# Nanobody design against a phosphopantetheine binding protein

The surface covered by this nanobody was a patch of helices and loops, with exposed hydrophobic side chains alongside acidic ones, on a phosphopantetheine binding protein from Pseudonocardiaceae. Every structure and binding judgment here came from computation, not experiment.

Target sequence: MTVETMETSVLEIFRNVLRNADIGEEADFFEAGGDSLLAIDAIQQIGELVGKDLDPVVIFMYPTPASCAGAVMDLG

Starting nanobody: QVQLVESGGGLVQAGGSLRLSCAASRRDFIIYRMAWFRQAPGKEREFVAKINIGPGTTTYGDSVKGRFTISRDKGKNTVYLQMDSLKPEDTAVYYCAAMAVTRVGGLYERSEYWGQGTQVTVSS

Backbone model:
């Protein structure tokens, strides 16, 4: 999976979890209304996408779709 | 628990520079963002700068863009605020803040921590 495809997938997961279709790749998950429960939901969906168990701490450390996608690809 | 200690404040002439430090100590918490705020007498607390610890990305308040630089010490929970081209309007108590997370049962709990502040005085 390319970085661009991963960023798009994470962005769509963030949009769905936050119920906000207007956020972009640089939107901060928590500034856009996310919380710890939504972060767990988002990371589970990202983990299913990439076939890995991912720690929700990744979203806290890398809270935008762009940064989160980069971190997920680097961990893999 | 997170404890934050600011240092580096003082008196400086207009046009001068100062570097503030904020050292974080922690137990069982992951710090994911650190920030500087300031408060002048009779004014509301103002956002100065923040850094996301993971990617290292930074954001600045409009009044300090181009003059202040936030940075971090990789491998330590220490951030710095380099303040250049200081103006009397920058006179304030500067506070370090940290956003942290810890696992509580099957969930993650966010918390916010603040330092005691360090005085910066810029004379004309």
């Amino acid at each position: 999976m390319t970085v661009e495809t991963m960023e798009t997938s994470v962005l769509e997961i963030f949009r769905n979890v936050l119920r906000n279709a207007d956020i972009g790749e640089e939107a901060d998950f928590f500034e856009a209304g996310g919380d710890s429960l939504l972060a767990i939901d988002a990371i589970q969906q990202i983990g299913e996408l990439v076939g890995k168990d991912l720690d929700p701490v990744v979203i806290f450390m890398y809270p935008t779709p762009a940064s989160c996608a980069g971190a997920v690809m680097d961990l893999g | 628990q997170v404890q934050l200690v600011e240092s580096g404040g003082g008196l400086v002439q207009a046009g001068g520079s100062l570097r503030l430090s904020c050292a974080a100590s922690r137990r069982d918490f992951i710090i994911y963002r650190m920030a500087w705020f300031r408060q002048a007498p009779g004014k509301e607390r103002e956002f100065v700068a923040k850094i996301n610890i993971g990617p290292g990305t930074t954001t600045y308040g409009d009044s300090v863009k181009g003059r202040f630089t936030i940075s971090r010490d990789k491998g330590k929970n220490t951030v710095y605020l380099q303040m250049d081209s200081l103006k009397p309007e920058d006179t304030a108590v500067y506070y370090c803040a940290a956003m942290a997370v810890t696992r509580v049962g099957g969930l993650y709990e966010r918390s916010e921590y603040w330092g005691q502040g360090t005085q910066v005085t810029v004379s004309s």

Residues are numbered sequentially along each chain, not by an antibody scheme. Each mutant was compared with the parent sequence, meaning the best design up to that point, and its edits were kept only where stated.

## The loops around target F60 and M61

The mutant M99S/Y108W scored below the parent sequence. In CDR3, M99 had no steady target contact, whereas Y108 packed against target I40, P56 and F60, hydrogen-bonded to D55 and made a backbone hydrogen bond to S36. Tryptophan is bulkier and lacks tyrosine's hydroxyl, but without a reliable model of the mutant complex the cause stayed open.

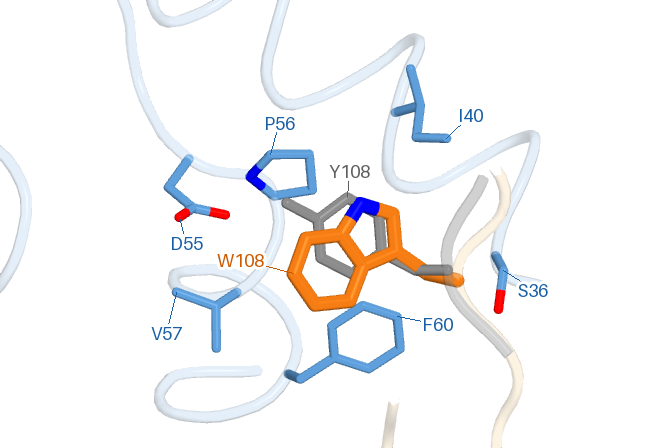
Y108W beside target S36, I40, D55 and F60, with the old side chain gray, the new one orange and target residues blue. Throughout, dashed lines are the polar contacts of just the one model drawn; some don't hold up in repeat predictions, and the text doesn't count them.

I53T with Y108F was expected to be a weaker binder. I53, in CDR2, had rested against target M61. The mutant could not be placed confidently; a smaller, more polar side chain at 53 or the missing hydroxyl at 108 might have been responsible.

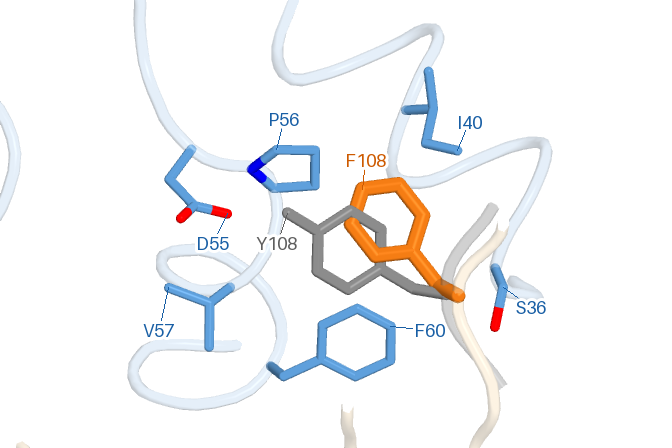
Y108F, laid onto the parent's pose, near target D55, P56 and F60.

Y32N with L107P scored far below the parent sequence. Y32, in CDR1, had covered target F60 and M61, while L107, in CDR3, only grazed target L37 and I40. No dependable pose emerged. Asparagine offers little hydrophobic surface, and proline may have distorted the backbone beside binder Y108.

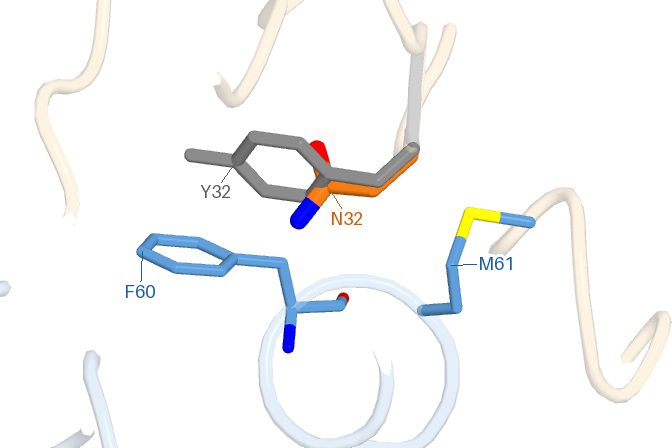
Y32N, overlaid on the parent's pose, beside target F60 and M61.

Pairing I31Y with Y108F gave a predicted weaker binder. I31, in CDR1, had only brushed target M61, and the mutant's placement was uncertain. This second decline with F108 hinted that the hydrogen bond to target D55 helped tyrosine, though neither mutant isolated that edit.

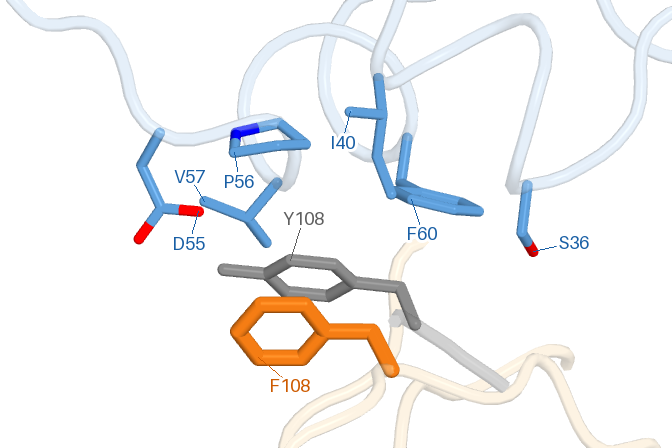
Y108F, superimposed on the parent's pose, with target S36, D55 and F60.

## The patch at target D28, F30 and P63

N52L with R110M scored above the parent sequence, and both edits were kept. In CDR2, N52 had scarcely reached target P63, whereas L52 packed against both D28 and P63. In CDR3, M110 retained arginine's contacts with target F30 and F60, plausibly suiting those rings as a flexible, uncharged side chain. Binder Y32 shifted from target F60 and M61 to D28 and F30, hydrogen-bonding to D28, while binder R33 lost its salt bridge to that aspartate. Either edit could have supplied the gain.

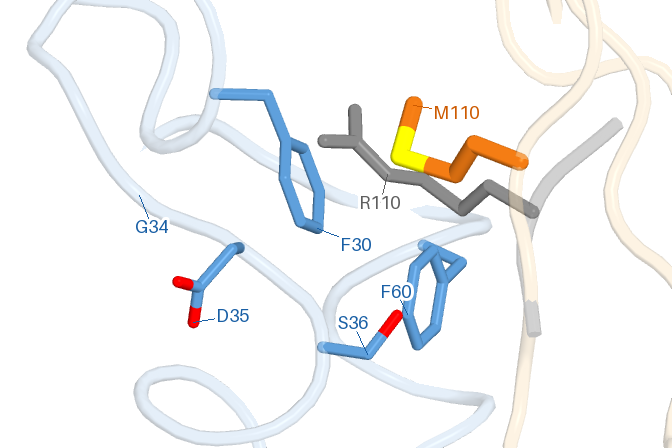
R110M among target F30, D35, S36 and F60.

## CDR3 against target S36, P56 and F60

P55K with Y108V was expected to be a much weaker binder. P55, in CDR2, had lain against target Y62, P63 and S67, and binder Y108 against target P56, V57 and F60. The mutant had no trustworthy pose. Valine probably lacked the ring's reach, and lysine put a flexible, charged chain at a compact contact.

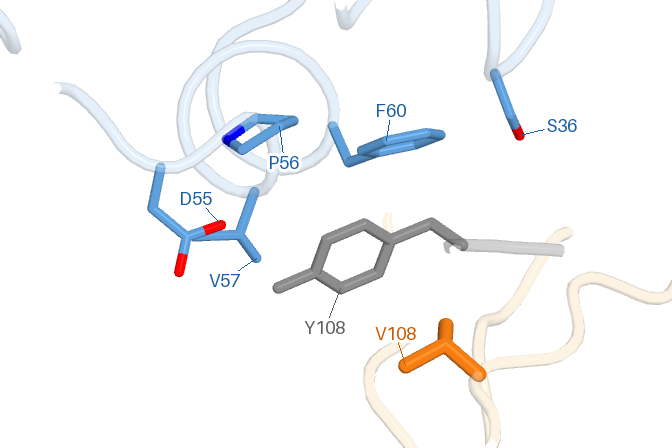
Y108V, laid onto the parent's pose, near target P56, V57 and F60.

The CDR3 mutant V101L/Y108L scored far below the parent sequence. Both original residues had touched target F60, and their replacements could not be located with confidence. Leucine is hydrophobic, so the trouble may have been shape: extra bulk at 101, or no flat ring and hydroxyl at 108.

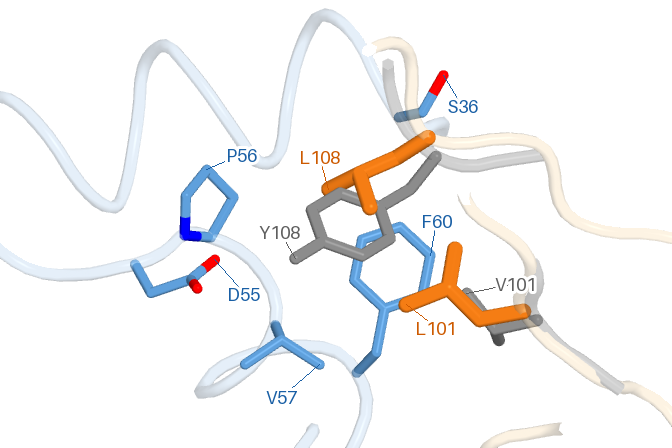
Y108L and V101L with target D55, P56, V57 and F60.

For Y32S with Y108K, the prediction was a much weaker binder. Binder Y32 had contacted target D28, F30 and P63, so this mutant removed interface rings from two loops, and its pose was unresolved. Serine was perhaps too short, and lysine's charge may have been costly beside target V57 and F60.

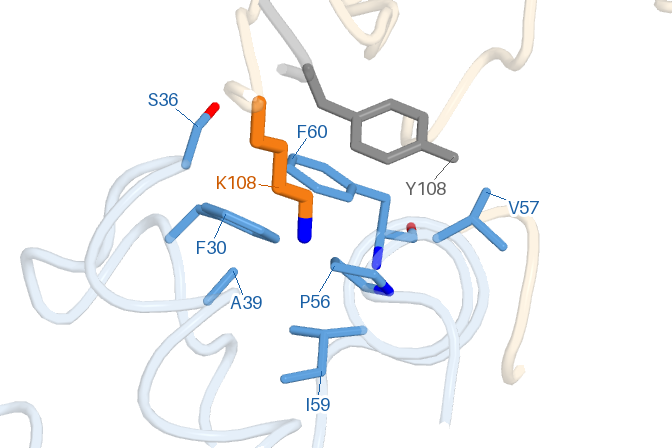
Y108K, overlaid on the parent's pose, among target F30, S36, V57 and F60.

T102R with Y108W scored far above the parent sequence and replaced it. W108 gave up the hydrogen bond to target D55, but kept the backbone bond to S36 and added I40 to its packing against P56, V57 and F60. The broad indole plausibly covered this hydrophobic patch more fully. Binder Y32 returned to target F60 and M61, and binder R33 regained its bridge to target D28. CDR3 position 102 made no steady contact before or after, though an indirect contribution remained possible. Since Y108W had scored lower alongside M99S, any benefit apparently depended on the surrounding sequence.

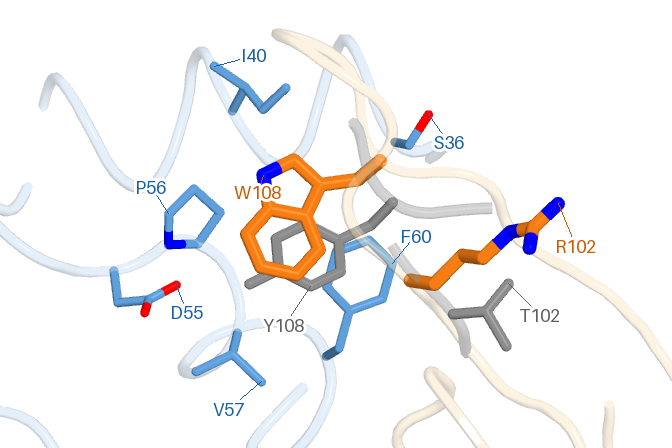
Y108W and T102R with target S36, I40, P56, V57 and F60.

I53W combined with the reversion W108Y was expected to be a weaker binder. W53 lost isoleucine's contact with target M61, suggesting that the larger ring did not fit there. Y108 recovered the hydrogen bond to target D55 but no longer touched V57. Binder Y32 also left target M61, and the bridge from binder R33 to target D28 disappeared.

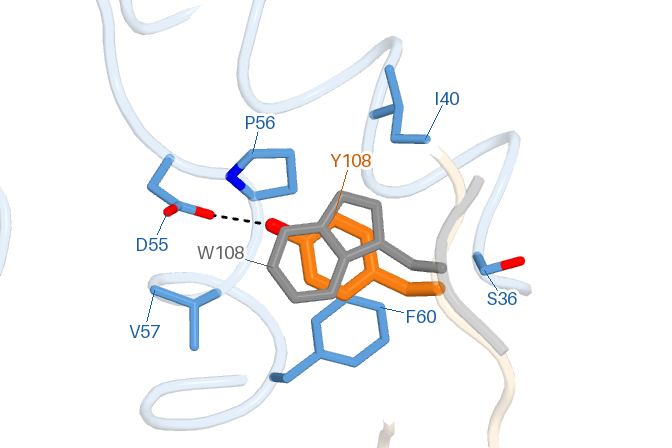
W108Y beside target I40, D55, V57 and F60.

## Target F60, M61 and the acidic edge

Y32T with M99S scored above the parent sequence, and both edits were carried forward. T32 packed against target F60 and M61 as tyrosine had, so that contact did not require a ring. Position 99 still had no steady target partner. Binder K50 gained a salt bridge to target D28, while binder G54 lost a backbone hydrogen bond to target M61 and binder M110 lost contact with target D35. The new bridge may have helped, but this mixed exchange did not clearly explain the gain.

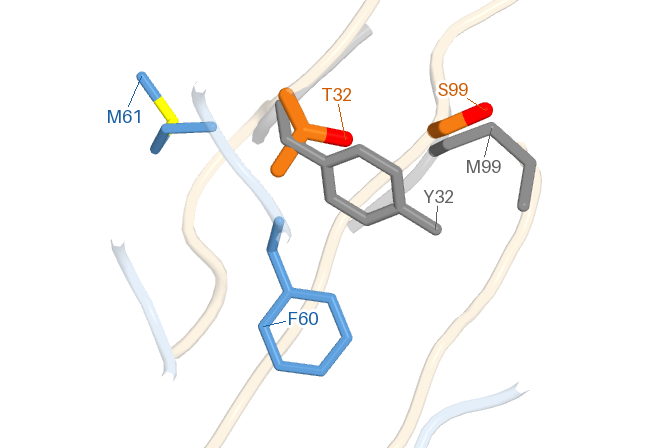
Y32T and M99S with target F60 and M61.

R33N with W108F was predicted to be a much weaker binder. R33, in CDR1, had formed a salt bridge with target D28 and leaned on F30. No convincing complex was obtained. Asparagine lacks arginine's charge and reach, and phenylalanine offers less surface than tryptophan, so either could have hurt.

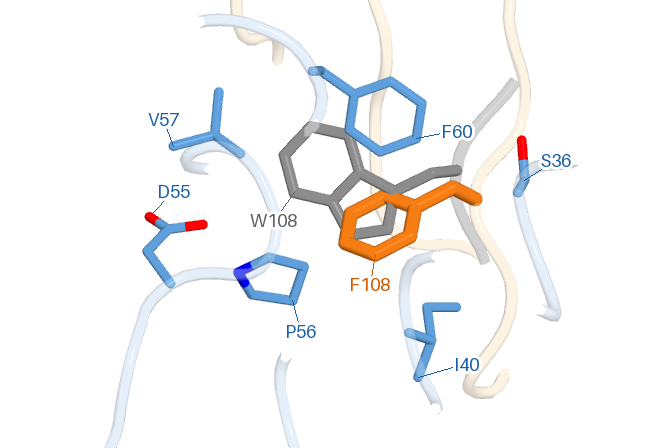
W108F near target I40, P56, V57 and F60.

The mutant K50N/M110H scored far below the parent sequence. K50, in CDR2, had paired with target D28 and E31, while binder M110 sat against target F30, S36 and F60. The new arrangement was uncertain, but losing a positive charge at the acidic edge and placing a polar ring beside the phenylalanines were both plausible costs.

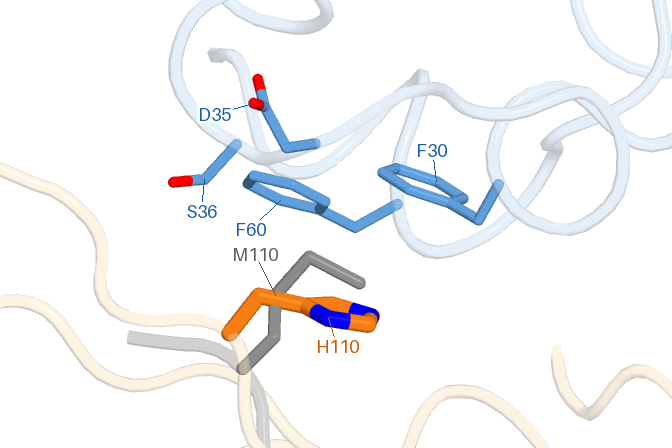
M110H among target F30, D35, S36 and F60.

The reversions T32Y and M110R together gave a much weaker predicted binder. Y32 still touched target F60 and M61, and R110 still touched F30 and F60, though not S36. Binder R33 even gained a salt bridge to target E31. These modest changes did not account for so large a drop; partly burying a charge at 110 was one possible cause.

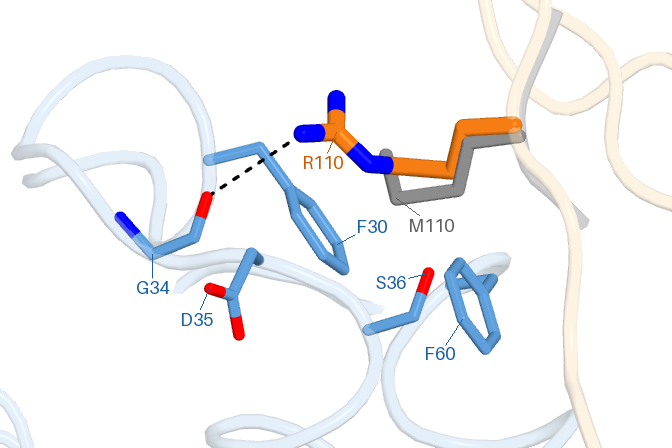
M110R beside target F30, D35, S36 and F60.

T32Q with L52G scored far below the parent sequence. T32 had packed against target F60 and M61, and L52 against target P63. The mutant could not be positioned reliably. Glycine removed a packing side chain and may have loosened CDR2, while glutamine may have been too long and polar for its site.

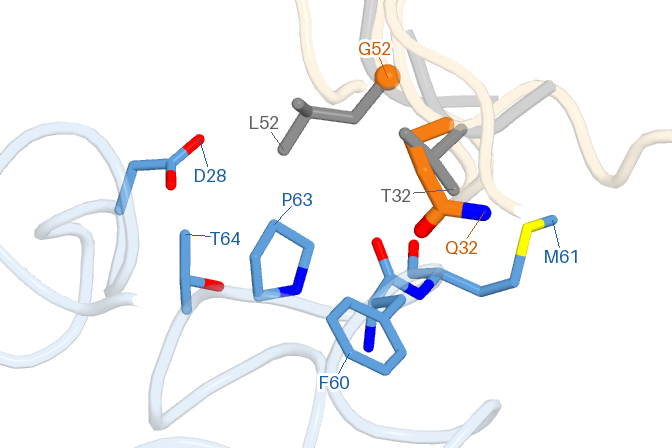
T32Q and L52G, laid onto the parent's pose, with target D28, F60, M61 and P63.

R33Q with R103Y was expected to be a much weaker binder. R103, in CDR3, had no steady target contact, which made the loss of R33's bridge to target D28 the likelier cause. With no credible pose, however, an effect on CDR3's shape could not be excluded.

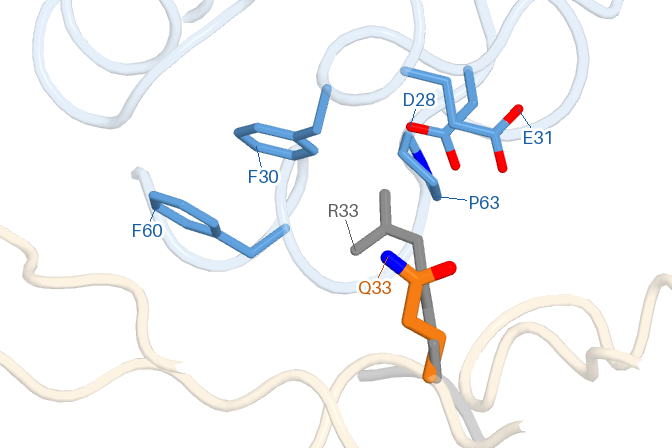
R33Q near target D28, F30 and E31.

Combined with W108Y, R33Q scored far below the parent sequence. Q33 only skimmed target D28, losing both the salt bridge and the packing against F30. Y108 hydrogen-bonded to target D55 but did not reach I40, and binder M110 lost target S36. The added hydrogen bond apparently did not offset these losses.

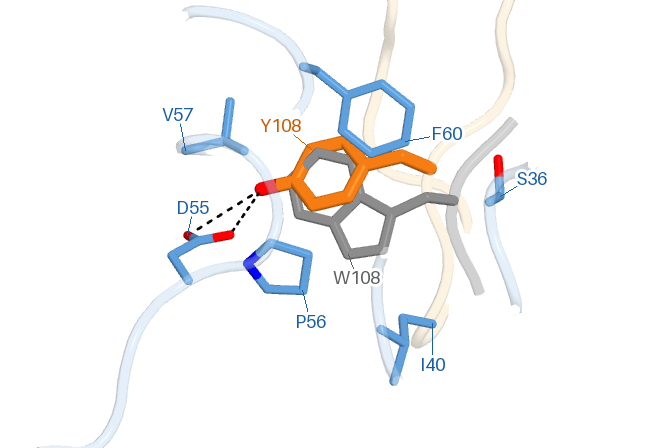
W108Y with target S36, I40, D55 and F60.

## The whole interface

The best design carried Y32T, N52L, M99S, T102R, Y108W and R110M. It scored far above the starting nanobody, and its interface was predicted with confidence.

Final sequence: QVQLVESGGGLVQAGGSLRLSCAASRRDFIITRMAWFRQAPGKEREFVAKILIGPGTTTYGDSVKGRFTISRDKGKNTVYLQMDSLKPEDTAVYYCAASAVRRVGGLWEMSEYWGQGTQVTVSS

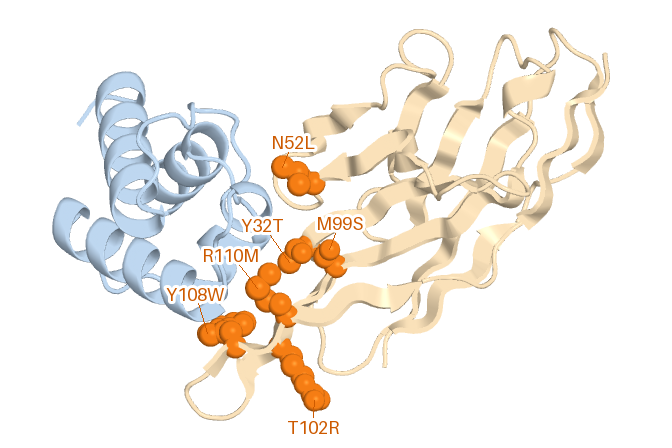
The final complex, with the target pale blue, the binder pale orange and side chains that differ from the start as orange spheres.

The predictions favored hydrophobic cover around target F60, with positive charge at the acidic edge. Because edits came in pairs, each preference is an inference. In CDR3, the favored residues were a broad aromatic, W108, across target I40, P56, V57 and F60, with a backbone bond to S36; an uncharged M110 against target F30 and F60; and a compact V101 against F60. In the other loops, T32 and I53 covered target M61, L52 met P63, and P55 met Y62 and S67. The long, basic R33 and K50 both paired with target D28, and K50 also reached E31.

The predictions disfavored mutants that neutralized binder 33 or 50, put phenylalanine or a nonaromatic residue at 108, placed arginine or histidine at 110, or removed the side chain at 52. Mutants with asparagine, serine or glutamine at 32, or threonine or tryptophan at 53, also fell back. Context mattered too: M99S and Y108W scored below the start as a pair, yet both belonged to the design the predictions favored most.